The target is a DUF3085 domain-containing protein from Pseudomonadota.

Target sequence: MHPVIHFRSRLLEVSAEPENPINPIRGSSLLDWLRVRVGDSMVLSEPDPEDWGWASEAECQGRSYLVGAYAEEEVDGNHTWMLQIEKERSFWERLLGRHAMHDDDPCFVRLHALIAAEPRFTDVVVEREP

Starting antibody Fv, with VH and VL each numbered sequentially: VH: QVQLQESGPGLVKPSETLSLTCTVSGFSVSLHDKHWVRQAPGKGLEWLGVIDDDGRTAYNTPFTSRLTISVDTSKNQFSLKLSSVTAADTAVYYCARSRFQTLSHWGQGTLVTVSS VL: EIVLTQSPDFQSVTPKEKVTITCRASQSVGNLLHWYQQKPDQSPKLLIKHAKSLHSGIPSRFSGSGSGTDFTLTINSLEAEDAATYYCQQQLTFPLTFGQGTKLEIK

Co-folded model of the target and the binder:
């Protein structure tokens, strides 16, 4: 289970994104937007292409996360965005169900706060996905 | 920056214990899966074992009776001891760290020669 | 133990050629199959993670494909600095295992 943040925005310029060489899916501009805004408490890498979108690696309080993004184009140039946050766990942490991702996770809280504070991001909703 | 650096003696006598230390920076050694891998001259890569954030270990089958991996949190290091070595244990030894079930970060490697 | 078998063991290639290296797993590893490049006297370097994903800083001429048991690493236009040994590796379960390696040399 990991949280997914959904929102709508025209703010991010998806047409200027580098091409995803695996599948033609947009998302890197959100990760770049976050990367310059996360501050000293978190380190977010440059986005890498994935077959489902784009992903950056994040470090927060000694933990690693995968931060994934993709966008779906709307008719009027607005986009529906998905931002997913997945916590890295060791082999035995995963096997034993320890240190699972929760709503109060500091990486999630930080990223959610950045999204929620931008007034040009609308319809911000958090869902959970396996 | 995540970095790993192996250190230890380059020459070990047969029947003695090979002892190596990996000094890490950019992350706490008390976290993640930390691995040792070796490569005999001219040969492929061989996984030796792992230690996790909770001190649990798994060792490759040929090494279960001879290998110990441990962590020293005060020095941000993890270590390898391989007992009863022979010439077949001559190899470059690498430490590495997992990230999302990949060996994403490796040390530079250190050659250990087992010879009288 | 999951055995990884690479093909070919060795290949001498001309610059600009397309190179294909395969890796077959003795049982399914899902997408937990990775590719590493090792140049002489250097440590292994992660190229492709999770079968298909290009690791940060790796040139786009490298690509990976496959899932389950059959995997391929492709170099679309070989460059001289690509002369190296390439390993596949699975991380589904312990013990972690590597393929035997594929050595590429430049003609």
């Amino acid at each position: 289970m990991h949280p997914v943040i959904h929102f709508r925005s025209r703010l991010l310029e998806v047409s200027a994104e580098p091409e995803n060489p695996i599948n033609p899916i947009r998302g890197s501009s959100l990760l770049d937007w976050l990367r310059v805004r996360v501050g000293d408490s978190m380190v977010l890498s440059e986005p890498d292409p994935e077959d489902w979108g784009w992903a950056s690696e994040a470090e927060c309080q000694g933990r690693s996360y995968l931060v994934g993004a993709y966008a779906e184009e709307e008719v009027d140039g607005n986009h529906t965005w998905m931002l997913q946050i997945e916590k890295e766990r060791s082999f035995w942490e995963r096997l034993l169900g320890r240190h699972a991702m929760h709503d109060d996770d500091p990486c999630f809280v930080r990223l959610h706060a950045l999204i929620a504070a931008e007034p040009r991001f609308t319809d911000v909703v958090v869902e959970r996905e396996p | 920056q995540v970095q790993l650096q192996e250190s230890g003696p380059g020459l070990v006598k047969p029947s003695e214990t090979l002892s190596l230390t990996c000094t890490v920076s950019g992350f706490s050694v008390s976290l993640h899966d930390k691995h040792w891998v070796r490569q005999a001259p001219g040969k492929g890569l061989e996984w030796l074992g792992v230690i996790d954030d909770d001190g649990r270990t798994a060792y490759n089958t040929p090494f279960t009776s001879r290998l110990t991996i441990s962590v020293d949190t005060s020095k941000n290091q993890f270590s390898l001891k391989l007992s009863s070595v022979t010439a077949a244990d001559t190899a470059v030894y690498y430490c590495a760290r997992s990230r999302f079930q990949t060996l994403s970060h490796w040390g530079q490697g250190t050659l250990v020669t087992v010879s009288s | 133990e999951i055995v990884l078998t690479q093909s070919p063991d060795f290949q001498s290639v001309t610059p600009k050629e397309k190179v294909t290296i395969t890796c077959r797993a003795s049982q399914s590893v899902g997408n937990l199959l990775h590719w590493y490049q090792q140049k002489p006297d250097q440590s292994p370097k992660l190229l492709i993670k999770h079968a298909k994903s290009l690791h940060s800083g790796i040139p786009s001429r490298f690509s990976g494909s496959g899932s389950g048991t059959d995997f391929t690493l492709t170099i679309n236009s070989l460059e001289a600095e690509d002369a190296a040994t390439y390993y596949c590796q699975q991380q589904l379960t312990f013990p972690l295992t590597f393929g035997q390696g594929t050595k590429l040399e430049i003609k």

Nothing here was tested at the bench; all structures and effects on binding are a model's predictions.

## Variant 1: VL K49R

Does VL K49R compromise recognition of the target?

No, recognition is predicted to be unaffected. The lysine at this framework position forms a salt bridge with target D48. Arginine keeps that bridge and also reaches target E50. Elsewhere, VH Q101 gains a hydrogen bond to target R94, while VH F100 loses contact with target K87. Either positive side chain seems to suit this acidic loop. The starting design remains the incumbent, the best so far, on which the next variant is built.

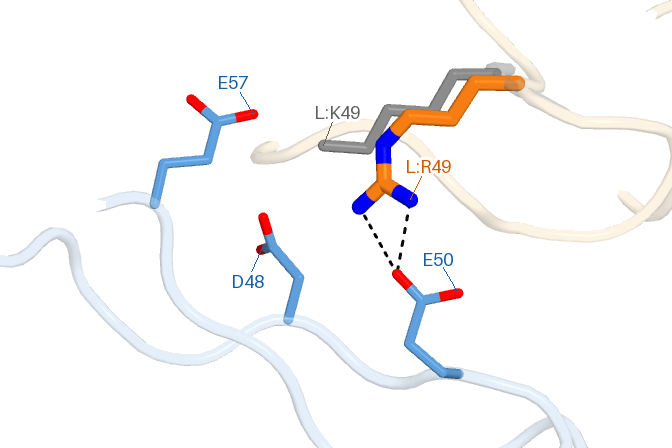
VL K49R near target D48, E50 and E57, with the old side chain in gray, the new one in orange and target residues in blue. Each close-up shows one of several predicted models, with close polar atoms joined by dashes; only those that persist from model to model count as bonds in the text.

## Variant 2: VH R56F

How would you expect VH R56F to affect complex formation?

Complex formation is predicted to be disfavoured. In CDR-H2, the arginine lies against target W92, close to the like charge of target R98. Phenylalanine would remove that repulsion and offer the tryptophan an aromatic partner, yet the variant cannot be placed reliably on the target. No new contacts can be read, though the position may need a polar side chain. VH R56 stays.

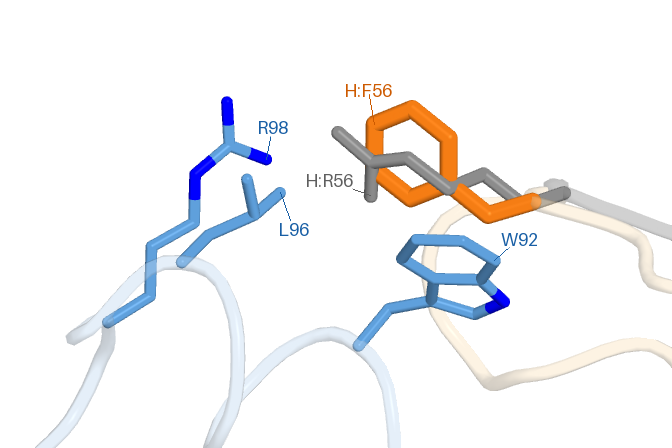
VH R56F, shown with target W92, L96 and R98.

## Variant 3: VH L31F

What happens to binding when the antibody carries VH L31F?

Binding is predicted to stay level. This CDR-H1 leucine rests against target G62, and the larger phenylalanine extends the contact to target R63. The extra nonpolar surface apparently fits without adding much, so the incumbent is kept.

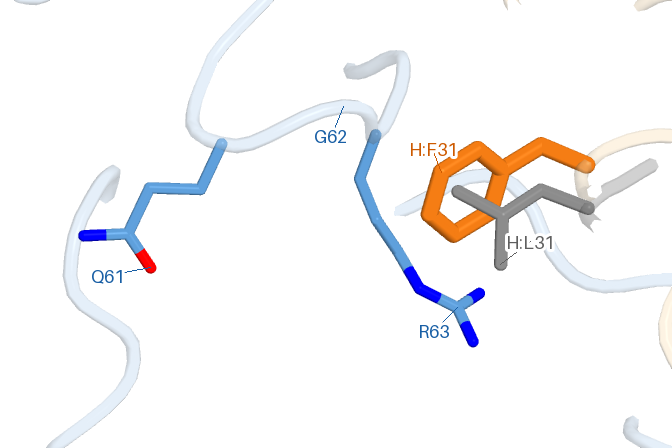
VH L31F beside target Q61, G62 and R63.

## Variant 4: VH D52L

What is the effect of VH D52L on affinity for the target?

Predicted affinity decreases sharply. The CDR-H2 aspartate sits against target W92, and with leucine there is no trustworthy model of the complex to inspect. Leucine might look a natural partner for tryptophan, but the aspartate's small size or polarity may be needed to shape the loop beside that ring. The substitution is dropped.

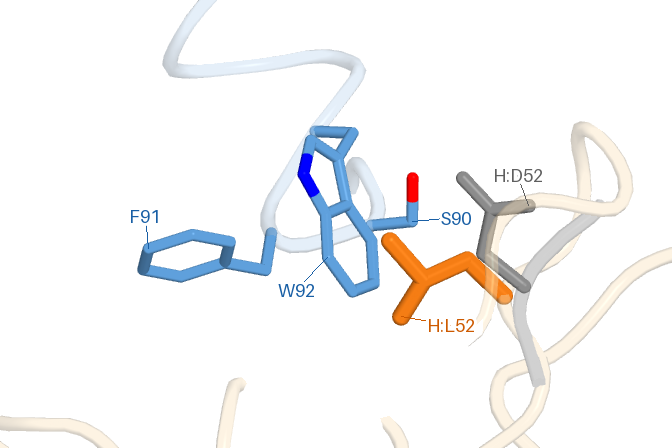
VH D52L laid onto the incumbent's pose, with target S90, F91 and W92.

## Variant 5: VL S56R

What does VL S56R do to binding?

Nothing notable; modelled binding holds steady. The CDR-L2 serine only grazes target D48, whereas arginine lies along D48 and hydrogen-bonds to target S45. The cost of holding a long, flexible side chain still may cancel what these contacts offer. The incumbent stands.

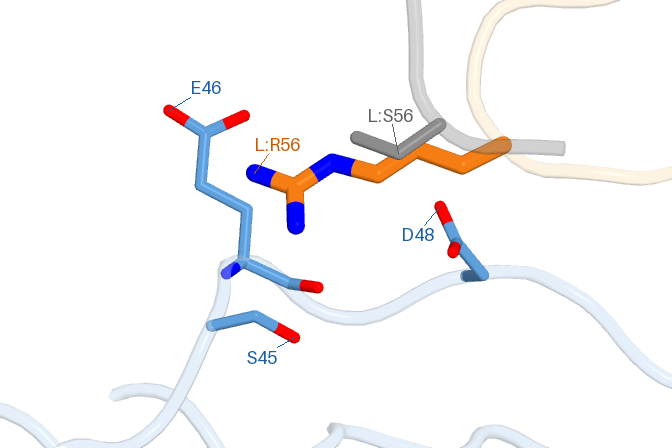
VL S56R with target S45, E46 and D48.

## Variant 6: VH D53I

Does VH D53I compromise recognition of the target?

No, predicted recognition improves greatly. The CDR-H2 aspartate hydrogen-bonds to target S90, but it also presses its negative charge against target E93. Isoleucine gives up the hydrogen bond, nestles against S90 and removes the repulsion, which plausibly matters more.

The antibody also shifts on the target. VH S28 gains backbone and side-chain hydrogen bonds to target E59, which VH L31 now touches too. Lost are the salt bridge from VH R99 to target E59, the contact of VH F100 with target Y65, and the hydrogen bond from VL S53 to target E50. The benefit may therefore come partly from the new pose. This variant becomes the incumbent.

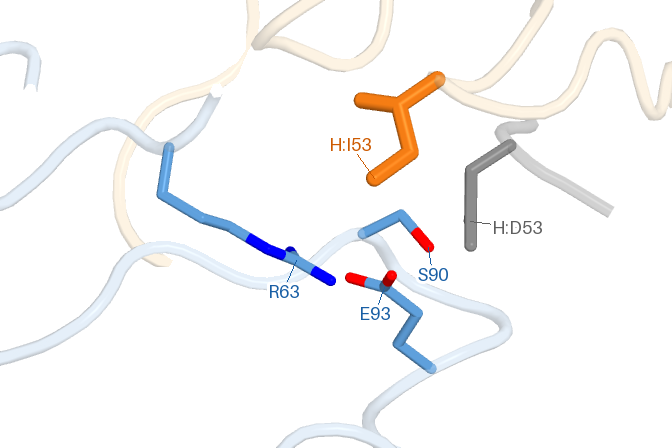
VH D53I, shown with target R63, S90 and E93.

## Variant 7: VL F94L

What outcome would you predict for complex formation with VL F94L?

The substitution is predicted to leave complex formation unaffected. At this CDR-L3 position, phenylalanine and leucine both meet F91 and W92 of the target's helix, suggesting that a nonpolar side chain suffices without a ring. Meanwhile, VH H32 trades a hydrogen bond to target S64 for one to target E88. The leucine is not carried forward.

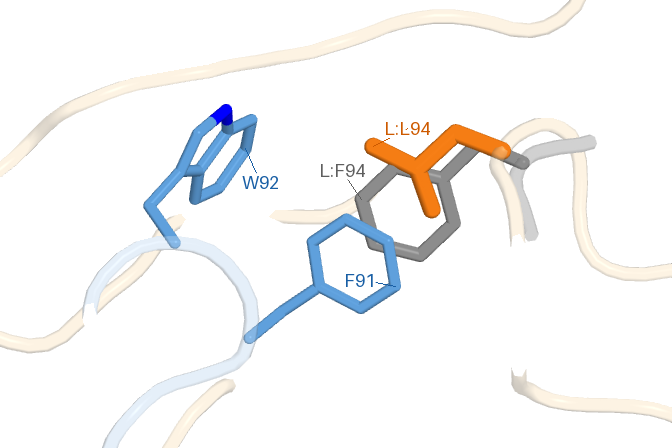
VL F94L beside target F91 and W92.

## Variant 8: VH D33N

What becomes of binding when the antibody carries VH D33N?

Binding is expected to deteriorate severely. The CDR-H1 aspartate contacts target S90 and hydrogen-bonds to the backbone of target F91, at the start of a helix. Asparagine loses that bond and only skims target E88 through F91. Helix starts expose backbone NH groups that suit a negative carboxylate, which may be why a neutral amide of similar size cannot stand in. A new contact from VH I53 to target R89 and a hydrogen bond from VH D54 to target S90 do not compensate. VH D33 is retained.

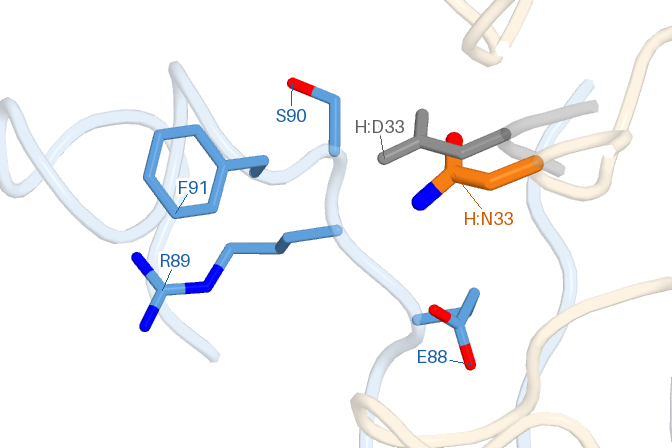
VH D33N with target E88, R89, S90 and F91.

## Variant 9: VH L31V

How does VH L31V affect affinity for the target?

There is no discernible effect on computed affinity. In the incumbent's pose, the CDR-H1 leucine touches target E59, G62 and R63. Valine keeps these contacts and adds target S64, while VH H32 gains a hydrogen bond to target E88. A smaller nonpolar side chain seems to cover this patch about as well, and the incumbent is unchanged.

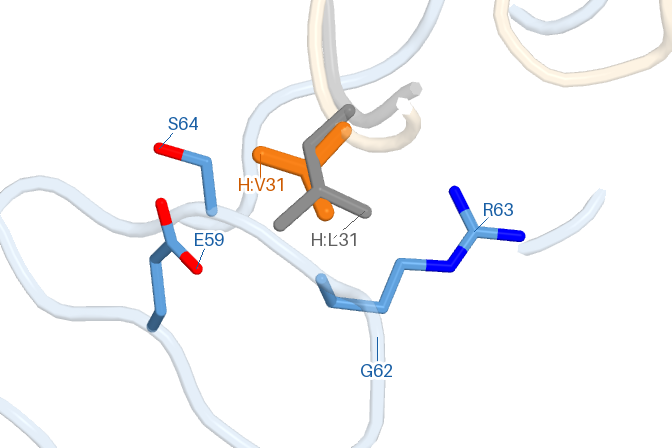
VH L31V near target E59, G62, R63 and S64.

## Variant 10: VH L31N

What does VH L31N do to binding?

It weakens predicted binding. Asparagine exchanges the leucine's packing against target E59, G62 and R63 for a hydrogen bond to the G62 backbone, and nearby VH S28 loses its hydrogen bonds to target E59. Since phenylalanine and valine are both tolerated, nonpolar character probably matters more than size here, perhaps by keeping CDR-H1 seated. The leucine stays.

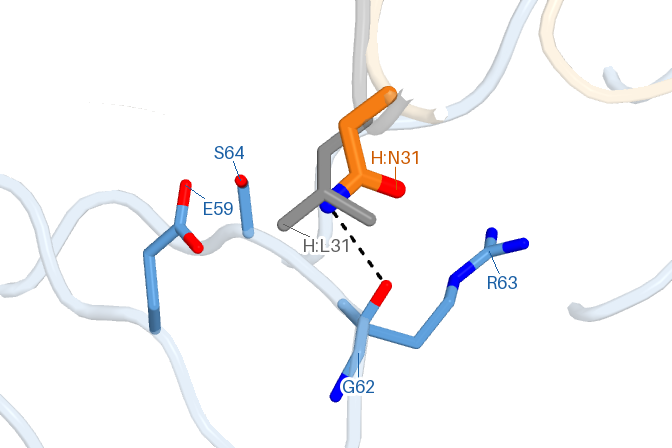
VH L31N near target E59, G62, R63 and S64.

## Variant 11: VH I53M

Is recognition of the target compromised by VH I53M?

No, modelled recognition is essentially unchanged. Methionine leaves the isoleucine's contact with target S90 and merely brushes target G62, R63 and E93. VH H32 moves its hydrogen bond from target S64 to E88 and leans against that glutamate, while VH S28 loses a hydrogen bond to target E59. That so loose a fit does as well suggests that shedding the aspartate's charge counts for more at VH position 53 than any particular packing. The incumbent keeps isoleucine.

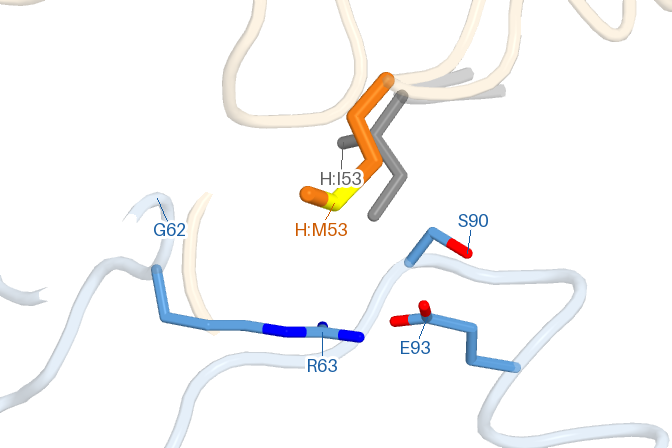
VH I53M, shown with target G62, R63, S90 and E93.

## Variant 12: VH R99F

How would you expect complex formation to respond to VH R99F?

Complex formation is predicted to be favoured. The CDR-H3 arginine lies against target E57, forms a salt bridge with it and hydrogen-bonds to the backbone of target Y65. Phenylalanine forfeits the polar interactions and spreads across the target's strand residues E57, Y65 and L66. Despite its acidic residue, this surface seems to reward nonpolar packing, and a ring is cheaper to withdraw from water than a charged group. The incumbent now carries VH D53I/R99F.

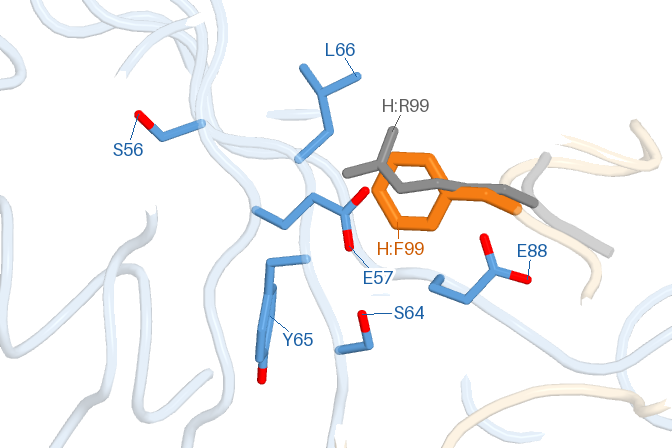
VH R99F with target S56, E57, S64, Y65, L66 and E88.

## Variant 13: VL F94L

What happens to binding when this new incumbent carries VL F94L?

Binding is predicted to stay level, as it did before. Leucine again preserves the CDR-L3 contacts with target F91 and W92. A hydrogen bond from VH S28 to target E59 and the contact of VH I53 with target S90 disappear at no evident cost. The tolerance holds in both backgrounds, but with nothing gained, VL F94 remains.

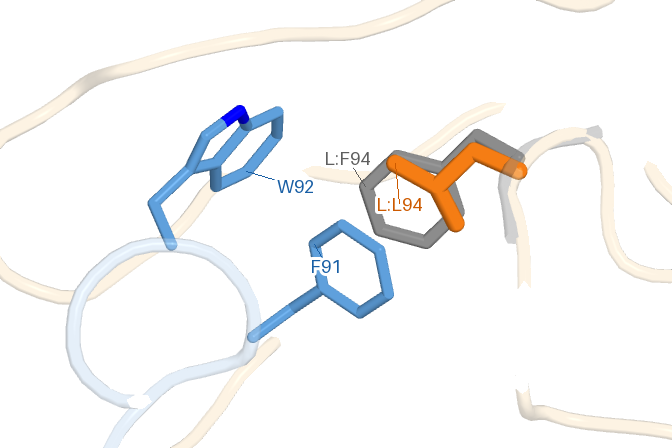
VL F94L beside target F91 and W92.

## Variant 14: VL Q91Y

What effect does VL Q91Y have on affinity?

No change in predicted affinity is discernible. The CDR-L3 glutamine makes only glancing contact with target F91, and the same is true of tyrosine. An added ring presumably earns little unless it can settle closely against its partner. The substitution is not kept.

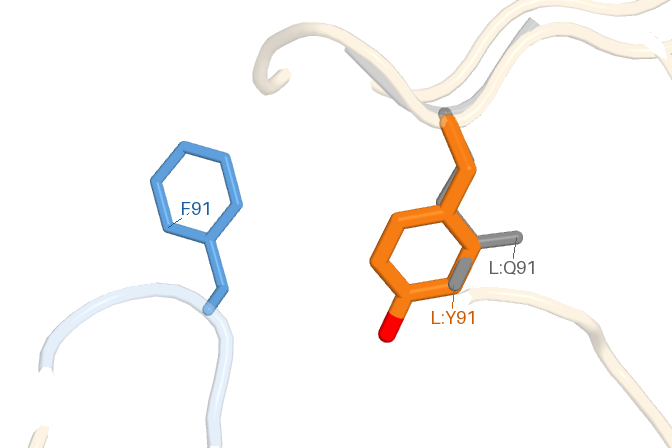
VL Q91Y, shown with target F91.

## Variant 15: VH F99E

What does VH F99E do to binding?

It greatly weakens binding in the model. The CDR-H3 ring's packing across target E57, Y65 and L66 is lost, and glutamate puts a negative charge next to E57. The pose shifts, separating VH S28 and VH L31 from target E59. New contacts of VH I53 with target E93, VH F100 with target Y65, and VL K52 with target D51 do not make up the difference. Lost packing and repulsion probably both contribute, consistent with phenylalanine also outperforming arginine here. VH F99 stays.

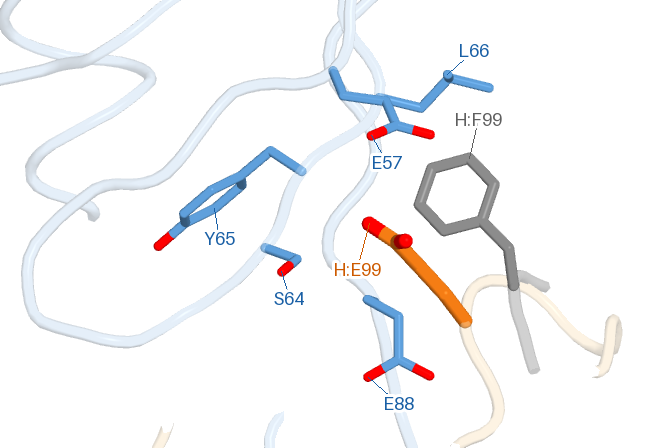
VH F99E with target E57, S64, Y65, L66 and E88.

## Variant 16: VH R56H

Does VH R56H compromise recognition of the target?

No, recognition is expected to be unaffected. Histidine rests against target W92 as the CDR-H2 arginine does. Phenylalanine fared worse here, so polarity may be what the tolerated side chains share, although that comparison was made in the starting design. The incumbent is retained.

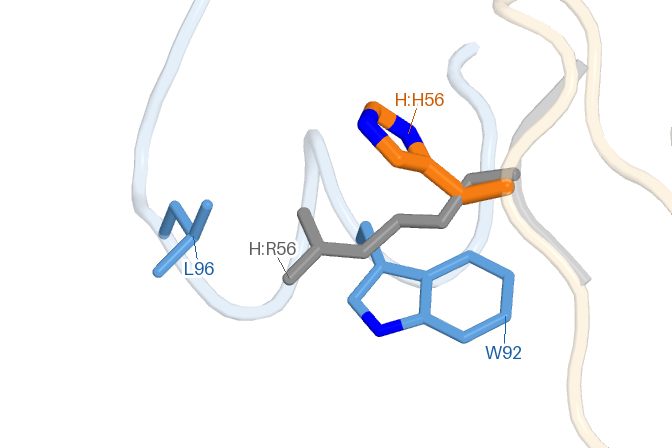
VH R56H near target W92 and L96.

## What the predictions favour

The best design overall carries VH D53I/R99F. Its interface is modelled with confidence, and it is predicted to bind far better than the start.

Final sequence: VH: QVQLQESGPGLVKPSETLSLTCTVSGFSVSLHDKHWVRQAPGKGLEWLGVIDIDGRTAYNTPFTSRLTISVDTSKNQFSLKLSSVTAADTAVYYCARSFFQTLSHWGQGTLVTVSS VL: EIVLTQSPDFQSVTPKEKVTITCRASQSVGNLLHWYQQKPDQSPKLLIKHAKSLHSGIPSRFSGSGSGTDFTLTINSLEAEDAATYYCQQQLTFPLTFGQGTKLEIK

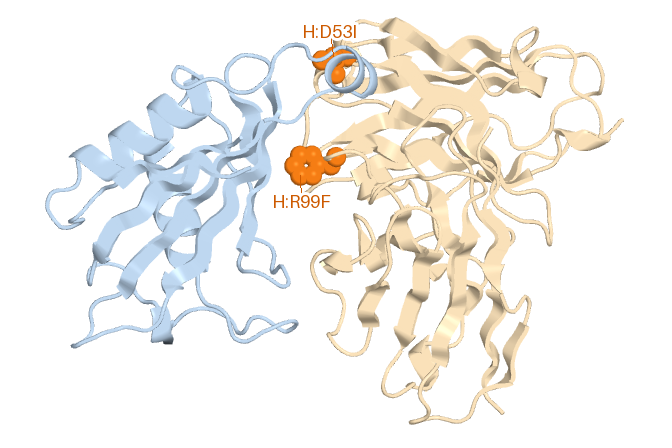
The whole final complex, with the target in pale blue, the antibody in pale orange and the side chains that differ from the start as orange spheres.

On the target's strands, the predictions favour aromatic packing from CDR-H3. VH F99 covers target E57, Y65 and L66. Alongside it, VH F100 contacts target L66 and E86 through E88, and VH R97 forms a salt bridge with target E57, though neither position was varied. Near target E59 and G62, VH position 31 does best with a nonpolar side chain, and a range of sizes fits.

Around the target's helix, the predictions favour aspartate at VH position 33 for the backbone of target F91, aspartate at VH position 52 beside target W92, and an uncharged isoleucine or methionine at VH position 53. VH position 56 accepts arginine or histidine, and VL position 94 accepts phenylalanine or leucine.

They disfavour negative charge at VH positions 53 and 99, near target E93 and E57 respectively, as well as asparagine at VH position 31 or 33 and the hydrophobic substitutions VH D52L and VH R56F. Extra polar contacts from VL around target D48 bring no predicted gain.